Target, subunit IIB of a PTS sugar transporter from Bacillaceae: MRNILLVCAAGMSTSLLVQKMEKEAASMGHEGKIWAVSVDEINAHIDSADIVLVGPQIRYKLPKLKELGNEKGIPVEMINPSDYGMMNARNILEASFKILDGKGA

Starting design, a 72-residue minibinder: SEELSEEELDELAKRVDRARYEFFKAMLRYGGRLSPDDRREAMRARNALVDMDYDEFFRRVDRYIRRVRRRQ

Structure prediction before any mutation:
Amino acid sequence: MRNILLVCAAGMSTSLLVQKMEKEAASMGHEGKIWAVSVDEINAHIDSADIVLVGPQIRYKLPKLKELGNEKGIPVEMINPSDYGMMNARNILEASFKILDGKGA
Amino acid sequence: SEELSEEELDELAKRVDRARYEFFKAMLRYGGRLSPDDRREAMRARNALVDMDYDEFFRRVDRYIRRVRRRQ
């Protein structure tokens, strides 16, 4: 079970991406929650996440978000800008799983 | 060498989020019957977003939405 939290500026367009990711995840047999919050809400949600994905338009906040993730043992990664711009949900999911799988190596 | 403040970056990011939402909603609603010109405009808007050229993104999204609505 792998819980994926997306962090964005306002939560509007990322809700569309979450919907696409949920459909892809179901077809891949993935079990876990996928949801999005605004960057201001992250502290209330990060403890429930196995990985945090950060939208490229708030990349200037990434250092602080990675610091928070390090404190909690939760990987925080920026979404590839091409995948984010194209809403390539499968690529985003596969990258997330690779990170989660690779952390044990 | 002029840099945006964190407050200005926050507002830009929210504006980008709203524009991206409207862009993808329009693509879902009108995407099956696009003219070649409309497809080119959508592609250029998407490329601007990927390149993080947000001023260009805003202009192209606005143009795209006006074009596809007028086609109706």
């Amino acid at each position: 079970m792998r819980n994926i939290l997306l962090v964005c500026a306002a939560g509007m367009s990322t809700s569309l991406l979450v919907q696409k990711m949920e459909k892809e995840a179901a077809s891949m047999g993935h079990e876990g929650k996928i949801w999005a919050v605004s960057v201001d809400e992250i502290n209330a949600h990060i403890d429930s996440a196995d990985i945090v994905l950060v939208g490229p338009q708030i990349r200037y906040k990434l250092p602080k978000l990675k610091e928070l993730g390090n404190e909690k043992g939760i990987p925080v990664e920026m979404i590839n800008p091409s995948d984010y711009g194209m809403m390539n949900a499968r690529n985003i999911l596969e990258a997330s799983f690779k990170i989660l799988d690779g952390k044990g190596a | 060498s002029e840099e945006l403040s964190e407050e200005e970056l926050d507002e830009l990011a929210k504006r980008v989020d709203r524009a991206r939402y409207e862009f993808f909603k329009a693509m879902l609603r009108y995407g099956g019957r696009l003219s070649p010109d409309d497809r080119r405009e959508a592609m250029r808007a998407r490329n601007a977003l990927v390149d993080m050229d947000y001023d260009e993104f805003f202009r192209r999204v606005d143009r795209y939405i006006r074009r596809v609505r007028r086609r109706q």

The target site spans the Ala9–Gly11 loop and the helix beginning at Met12, the stretch from Pro56 to Lys61, and a largely nonpolar patch from Pro81 to Met87. The binder meets it mainly through its first two helices. All structures and outcomes described here are model predictions, unverified by experiment.

With leucine in place of Phe24, on the binder's first helix, interaction with the target is predicted to be essentially unaffected. Phenylalanine rests on target Met87, whereas leucine rests on target Leu16. One hydrophobic contact seems to substitute for another, and the starting design remains the current lead.

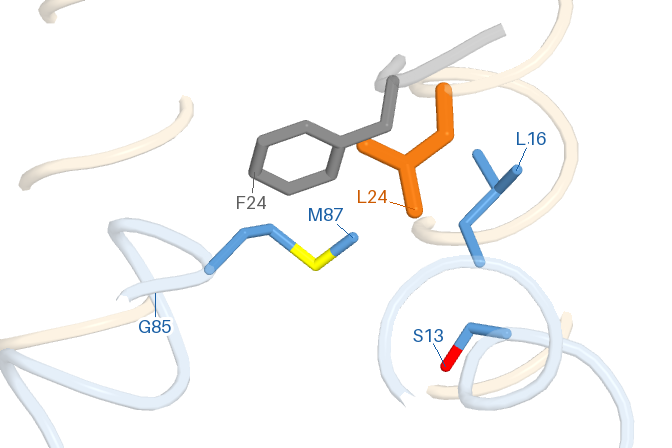
Leucine in place of Phe24 near target Ser13, Leu16 and Met87, with the old side chain gray, the new one orange and target residues blue. The close-ups each come from a single predicted structure, whose polar contacts are dashed; a bond that most other predictions lack is treated as absent in the text.

The variant with valine in place of Arg20 and phenylalanine in place of Leu49 is predicted to bind far more tightly than the current lead. On the first helix, Val20 gives up arginine's hydrogen bonds and its contact with target Met87, but still lies against target Ser13 and Tyr84. On the second, Leu49 reached only target Gly85, while Phe49 also covers Pro56, Pro81 and Tyr84. Binder Phe24 now reaches target Ser13 and Leu16 as well. Fuller nonpolar packing is a plausible cause, though neither mutation can be credited alone. Both are carried forward.

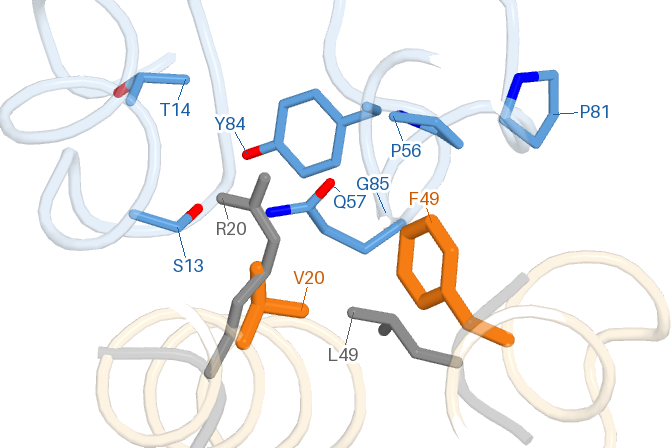
Valine in place of Arg20 and phenylalanine in place of Leu49, with target Ser13, Pro56, Pro81, Tyr84 and Gly85.

Glutamine in place of Tyr54, on the third helix, probably binds far more loosely than the current lead. Tyrosine only grazes target Pro56 and Gln57, and glutamine makes no lasting contact. So small a change in contacts does not explain the drop; tyrosine may help support the binder's own fold.

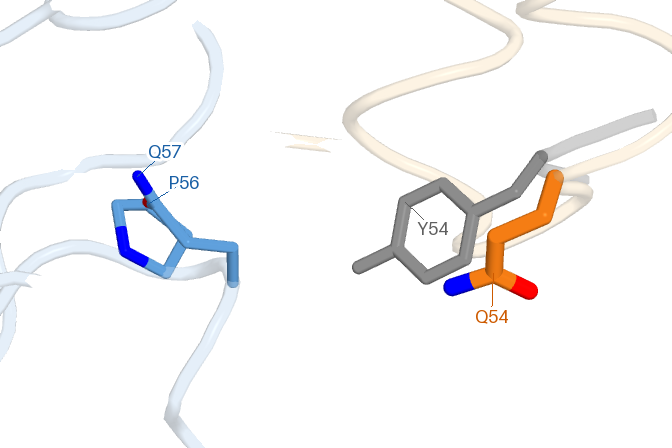
Glutamine in place of Tyr54, beside target Pro56 and Gln57.

Next to the current lead, the variant with valine in place of Asp17 is expected to bind far worse. This first-helix aspartate hydrogen-bonds to the target backbone from Ala10 through Ser13 and to the Ser13 side chain. Such a cradle of backbone amides suits a negative group, and valine's side chain cannot accept hydrogen bonds. The model finds no reliable placement for this variant.

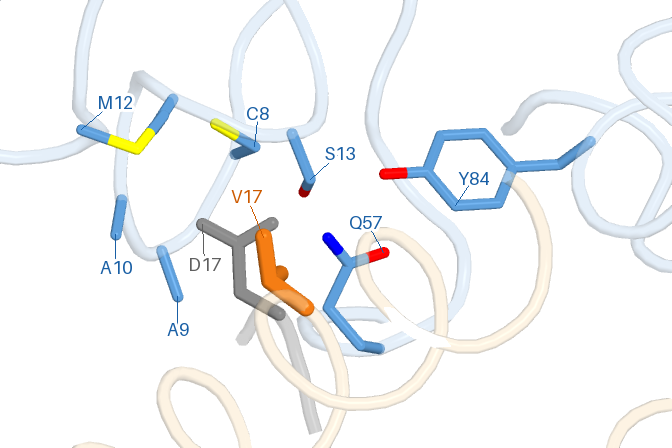
Valine in place of Asp17, near target Cys8, Ala10, Met12 and Ser13.

For glutamine in place of Leu9, on the first helix, the prediction is little change in binding. Both residues lie against target Tyr60 and form a backbone hydrogen bond with it, which suggests that leucine is not specifically needed. The current lead stays.

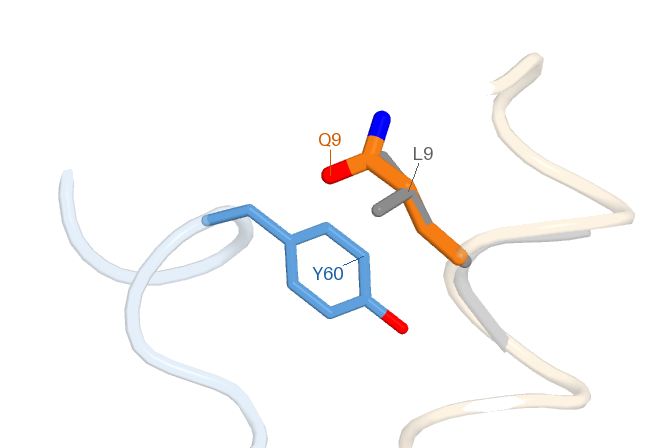
Glutamine in place of Leu9, beside target Tyr60.

With alanine in place of Phe24, modelled engagement with the target fades. In the current lead, the ring spans target Ser13, Leu16, Tyr84, Gly85 and Met87. Alanine reaches only Met87, and binder Met27 and Leu28 lose touch with that methionine. A methyl group is probably too small for the space.

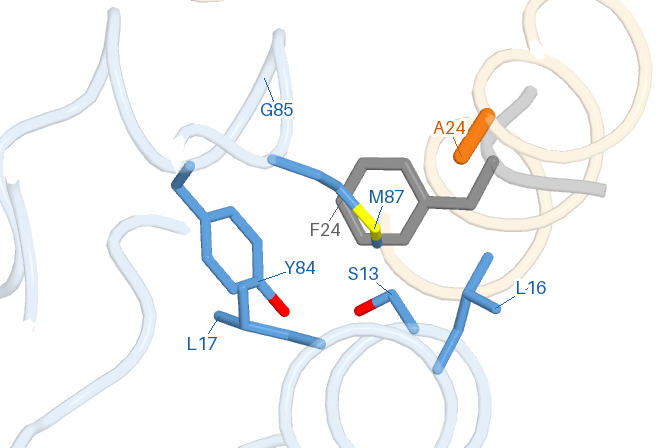
Alanine in place of Phe24, with target Ser13, Leu16, Tyr84, Gly85 and Met87.

With arginine in place of Phe24, interaction with the target is predicted to be strongly disfavoured. No dependable bound arrangement emerges, so the new contacts are unknown. Burying a charge near target Leu16 and Met87, where the ring sat, would likely be costly.

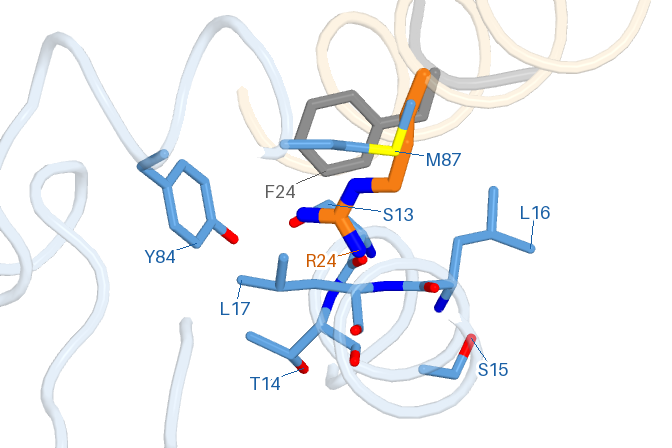
Arginine in place of Phe24, overlaid on the earlier design's pose near target Leu16, Tyr84 and Met87.

The variant with serine in place of Asp10 and asparagine in place of Phe49 is predicted to bind less tightly than the current lead. On the first helix, Ser10 keeps a backbone hydrogen bond to target Tyr60 but loses aspartate's side-chain bond to it and the salt bridge to target Lys61. Asn49 merely brushes target Tyr84 and Gly85, leaving the ring's proline contacts unmade. Either loss could be responsible.

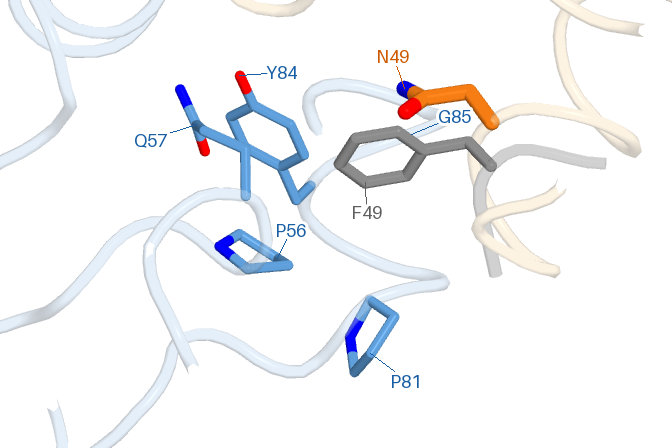
Asparagine in place of Phe49, with target Pro56, Pro81, Tyr84 and Gly85.

Tyrosine in place of Asp10, together with valine in place of Asp17, probably makes a far looser binder, and the model cannot place it with confidence. The carboxylates that met target Lys61 and the Ala10–Ser13 backbone are both gone. Val17 alone has a similar result, so this says little about Tyr10.

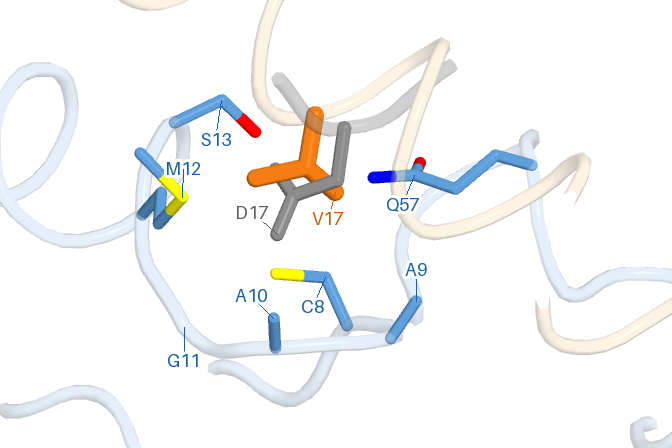
Valine in place of Asp17, overlaid on the earlier design's pose near target Ala10, Gly11, Met12 and Ser13.

Next to the current lead, the variant with tyrosine in place of Val50 and lysine in place of Tyr54 is computed to bind far worse. Tyr50, on the second helix, keeps valine's contacts with target Pro81 and Ser82, while Lys54 has no stable partner on the target. The drop resembles that with glutamine at binder position 54, though Tyr50 may contribute.

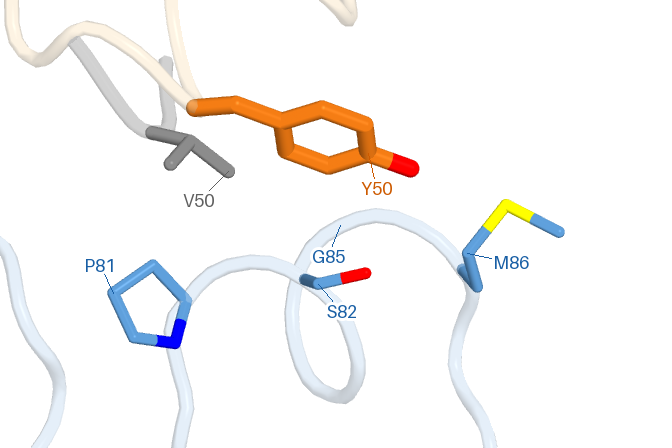
Tyrosine in place of Val50, near target Pro81, Ser82 and Gly85.

For tyrosine in place of Arg46, on the second helix, the prediction is improved binding. Both side chains lie over target Ser82, Gly85 and Met86, but the hydrogen bond to Ser82 now goes to its backbone. A rigid, uncharged ring may suit this surface better than a flexible, charged chain, even though binder Met27 loses its contacts with target Met86 and Met87. This variant becomes the current lead, keeping Val20 and Phe49.

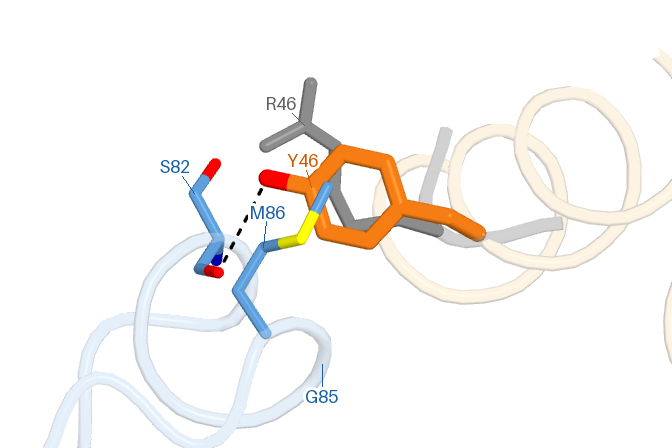
Tyrosine in place of Arg46, with target Ser82, Gly85 and Met86.

With arginine in place of Lys14 and valine in place of Phe24, engagement with the target likely weakens. Arg14, on the first helix, rests on target Ala9 just as lysine does. Val24 keeps target Leu16 and Met87 but no longer reaches Ser13, Tyr84 or Gly85, making it the likelier cause.

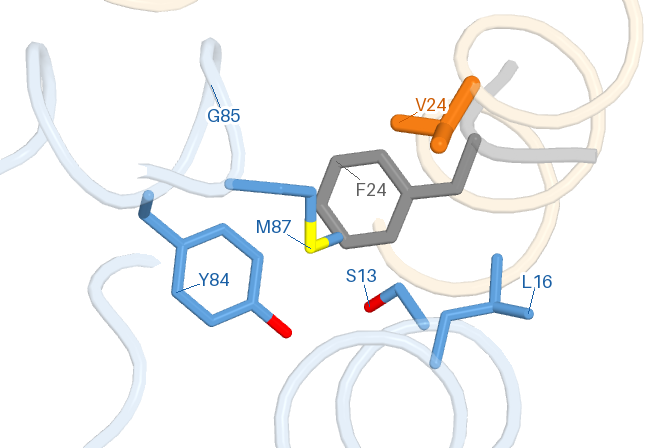
Valine in place of Phe24, with target Ser13, Leu16, Tyr84, Gly85 and Met87.

With only valine in place of Phe24, interaction is predicted to be disfavoured. The same ring contacts disappear, binder Leu28 leaves target Met87, and binder Asp17 loses its bond to the target Ala10 backbone. The smaller side chain thus suffices to explain the preceding result, and it appears to disturb the fit beyond its own position.

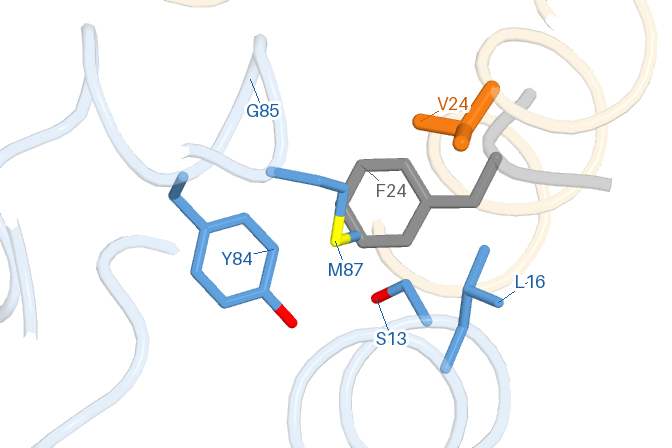
Valine in place of Phe24, near target Leu16, Tyr84 and Met87.

The variant with arginine in place of Lys14 and glutamate in place of Leu28 is expected to bind less tightly than the current lead. Arg14 again keeps the contact with target Ala9. Leu28, on the first helix, sits against target Met87, whereas Glu28 only skims target Lys20. Losing that nonpolar contact is a plausible cause, but the mutations are not separated.

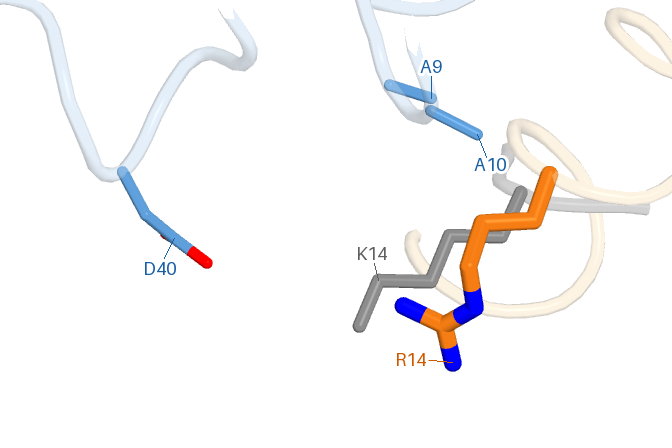
Arginine in place of Lys14, near target Ala9, Ala10 and Asp40.

Valine in place of Phe24, combined with phenylalanine in place of Tyr54, probably binds far more loosely than the current lead. Val24 shows the same reduced packing, and Phe54 grazes target Pro56 and Gln57 much as tyrosine does. The drop exceeds that for Val24 alone, hinting that the tyrosine hydroxyl matters, although the contacts do not show why.

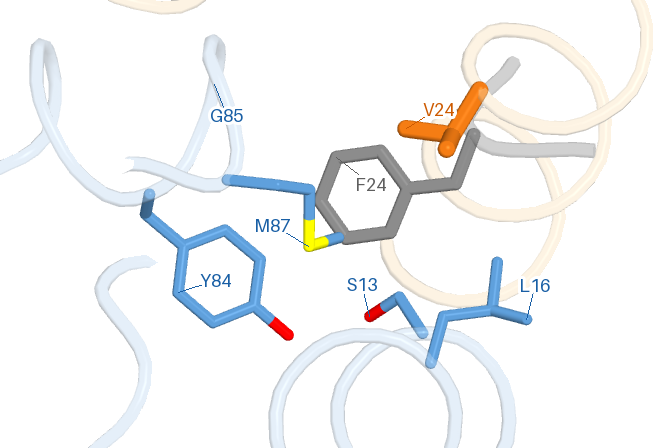
Valine in place of Phe24, beside target Ser13, Leu16 and Met87.

Next to the current lead, the variant with valine in place of Phe24 and leucine in place of Met27 is predicted to bind worse. Neither residue at position 27, on the first helix, holds a contact with the target. Val24 again reaches only target Leu16 and Met87, and Leu27 offers no evident compensation.

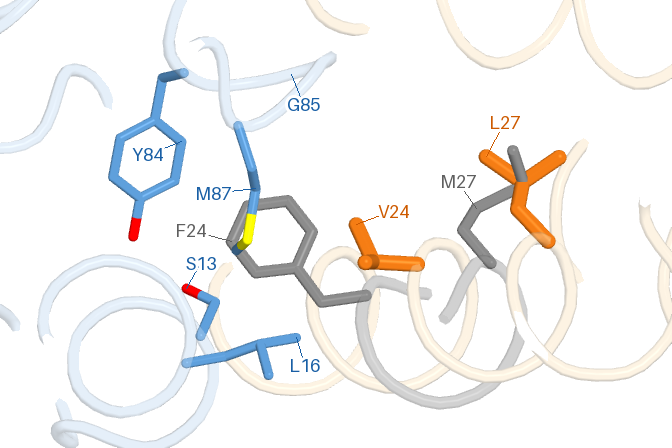
Valine in place of Phe24 and leucine in place of Met27, with target Leu16, Tyr84 and Met87.

For tyrosine in place of Phe24 with leucine in place of Tyr46, the prediction is much poorer binding. Tyr24 keeps target Leu16 and Met87 and adds Met86, but loses Ser13, Tyr84 and Gly85. Leu46 keeps target Gly85 and Met86 but loses both packing and the hydrogen bond at Ser82. Binder Asp17 also loses its bonds to target Ala10 and Gly11. The interface may have shifted, and neither mutation can be blamed alone.

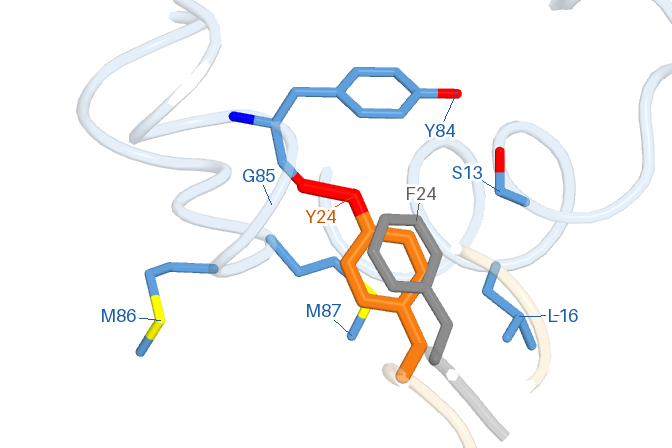
Tyrosine in place of Phe24, with target Leu16, Tyr84, Met86 and Met87.

The best design overall carries valine in place of Arg20, tyrosine in place of Arg46 and phenylalanine in place of Leu49. It is predicted to bind far better than the starting design, with a confidently modelled interface.

Final design: SEELSEEELDELAKRVDRAVYEFFKAMLRYGGRLSPDDRREAMRAYNAFVDMDYDEFFRRVDRYIRRVRRRQ

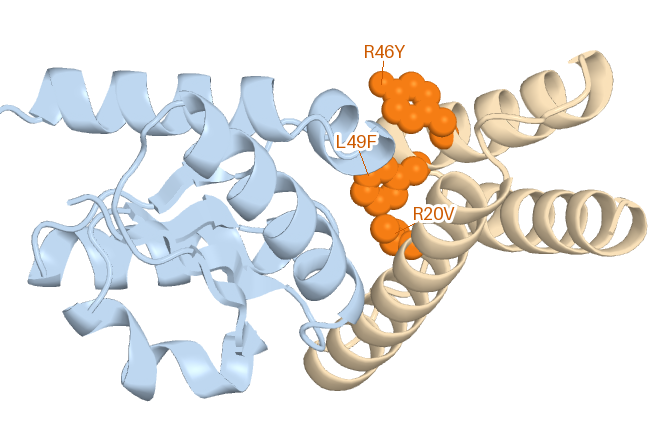
The final complex, with the target pale blue, the binder pale orange and side chains that differ from the start as orange spheres.

The predictions favour a binder that sets a carboxylate, Asp17, into the target's Ala10–Ser13 backbone and covers the neighbouring nonpolar surface with rings. Binder Phe24 bridges target Leu16 and Met87, and Tyr46 lies along target Ser82, Gly85 and Met86. Phe49, over the target's Pro56, Pro81 and Tyr84, is favoured jointly with the compact Val20. Tyr54 is worth keeping despite its slight contact. Evidence for binder Asp10 opposite target Lys61, and Leu28 against target Met87, comes only from paired mutations, while binder position 9 tolerates glutamine. The predictions argue against losing the carboxylate at binder position 17, replacing Tyr54, or putting a small or charged side chain at position 24, where leucine is tolerated in the starting design, the only setting in which it is tried.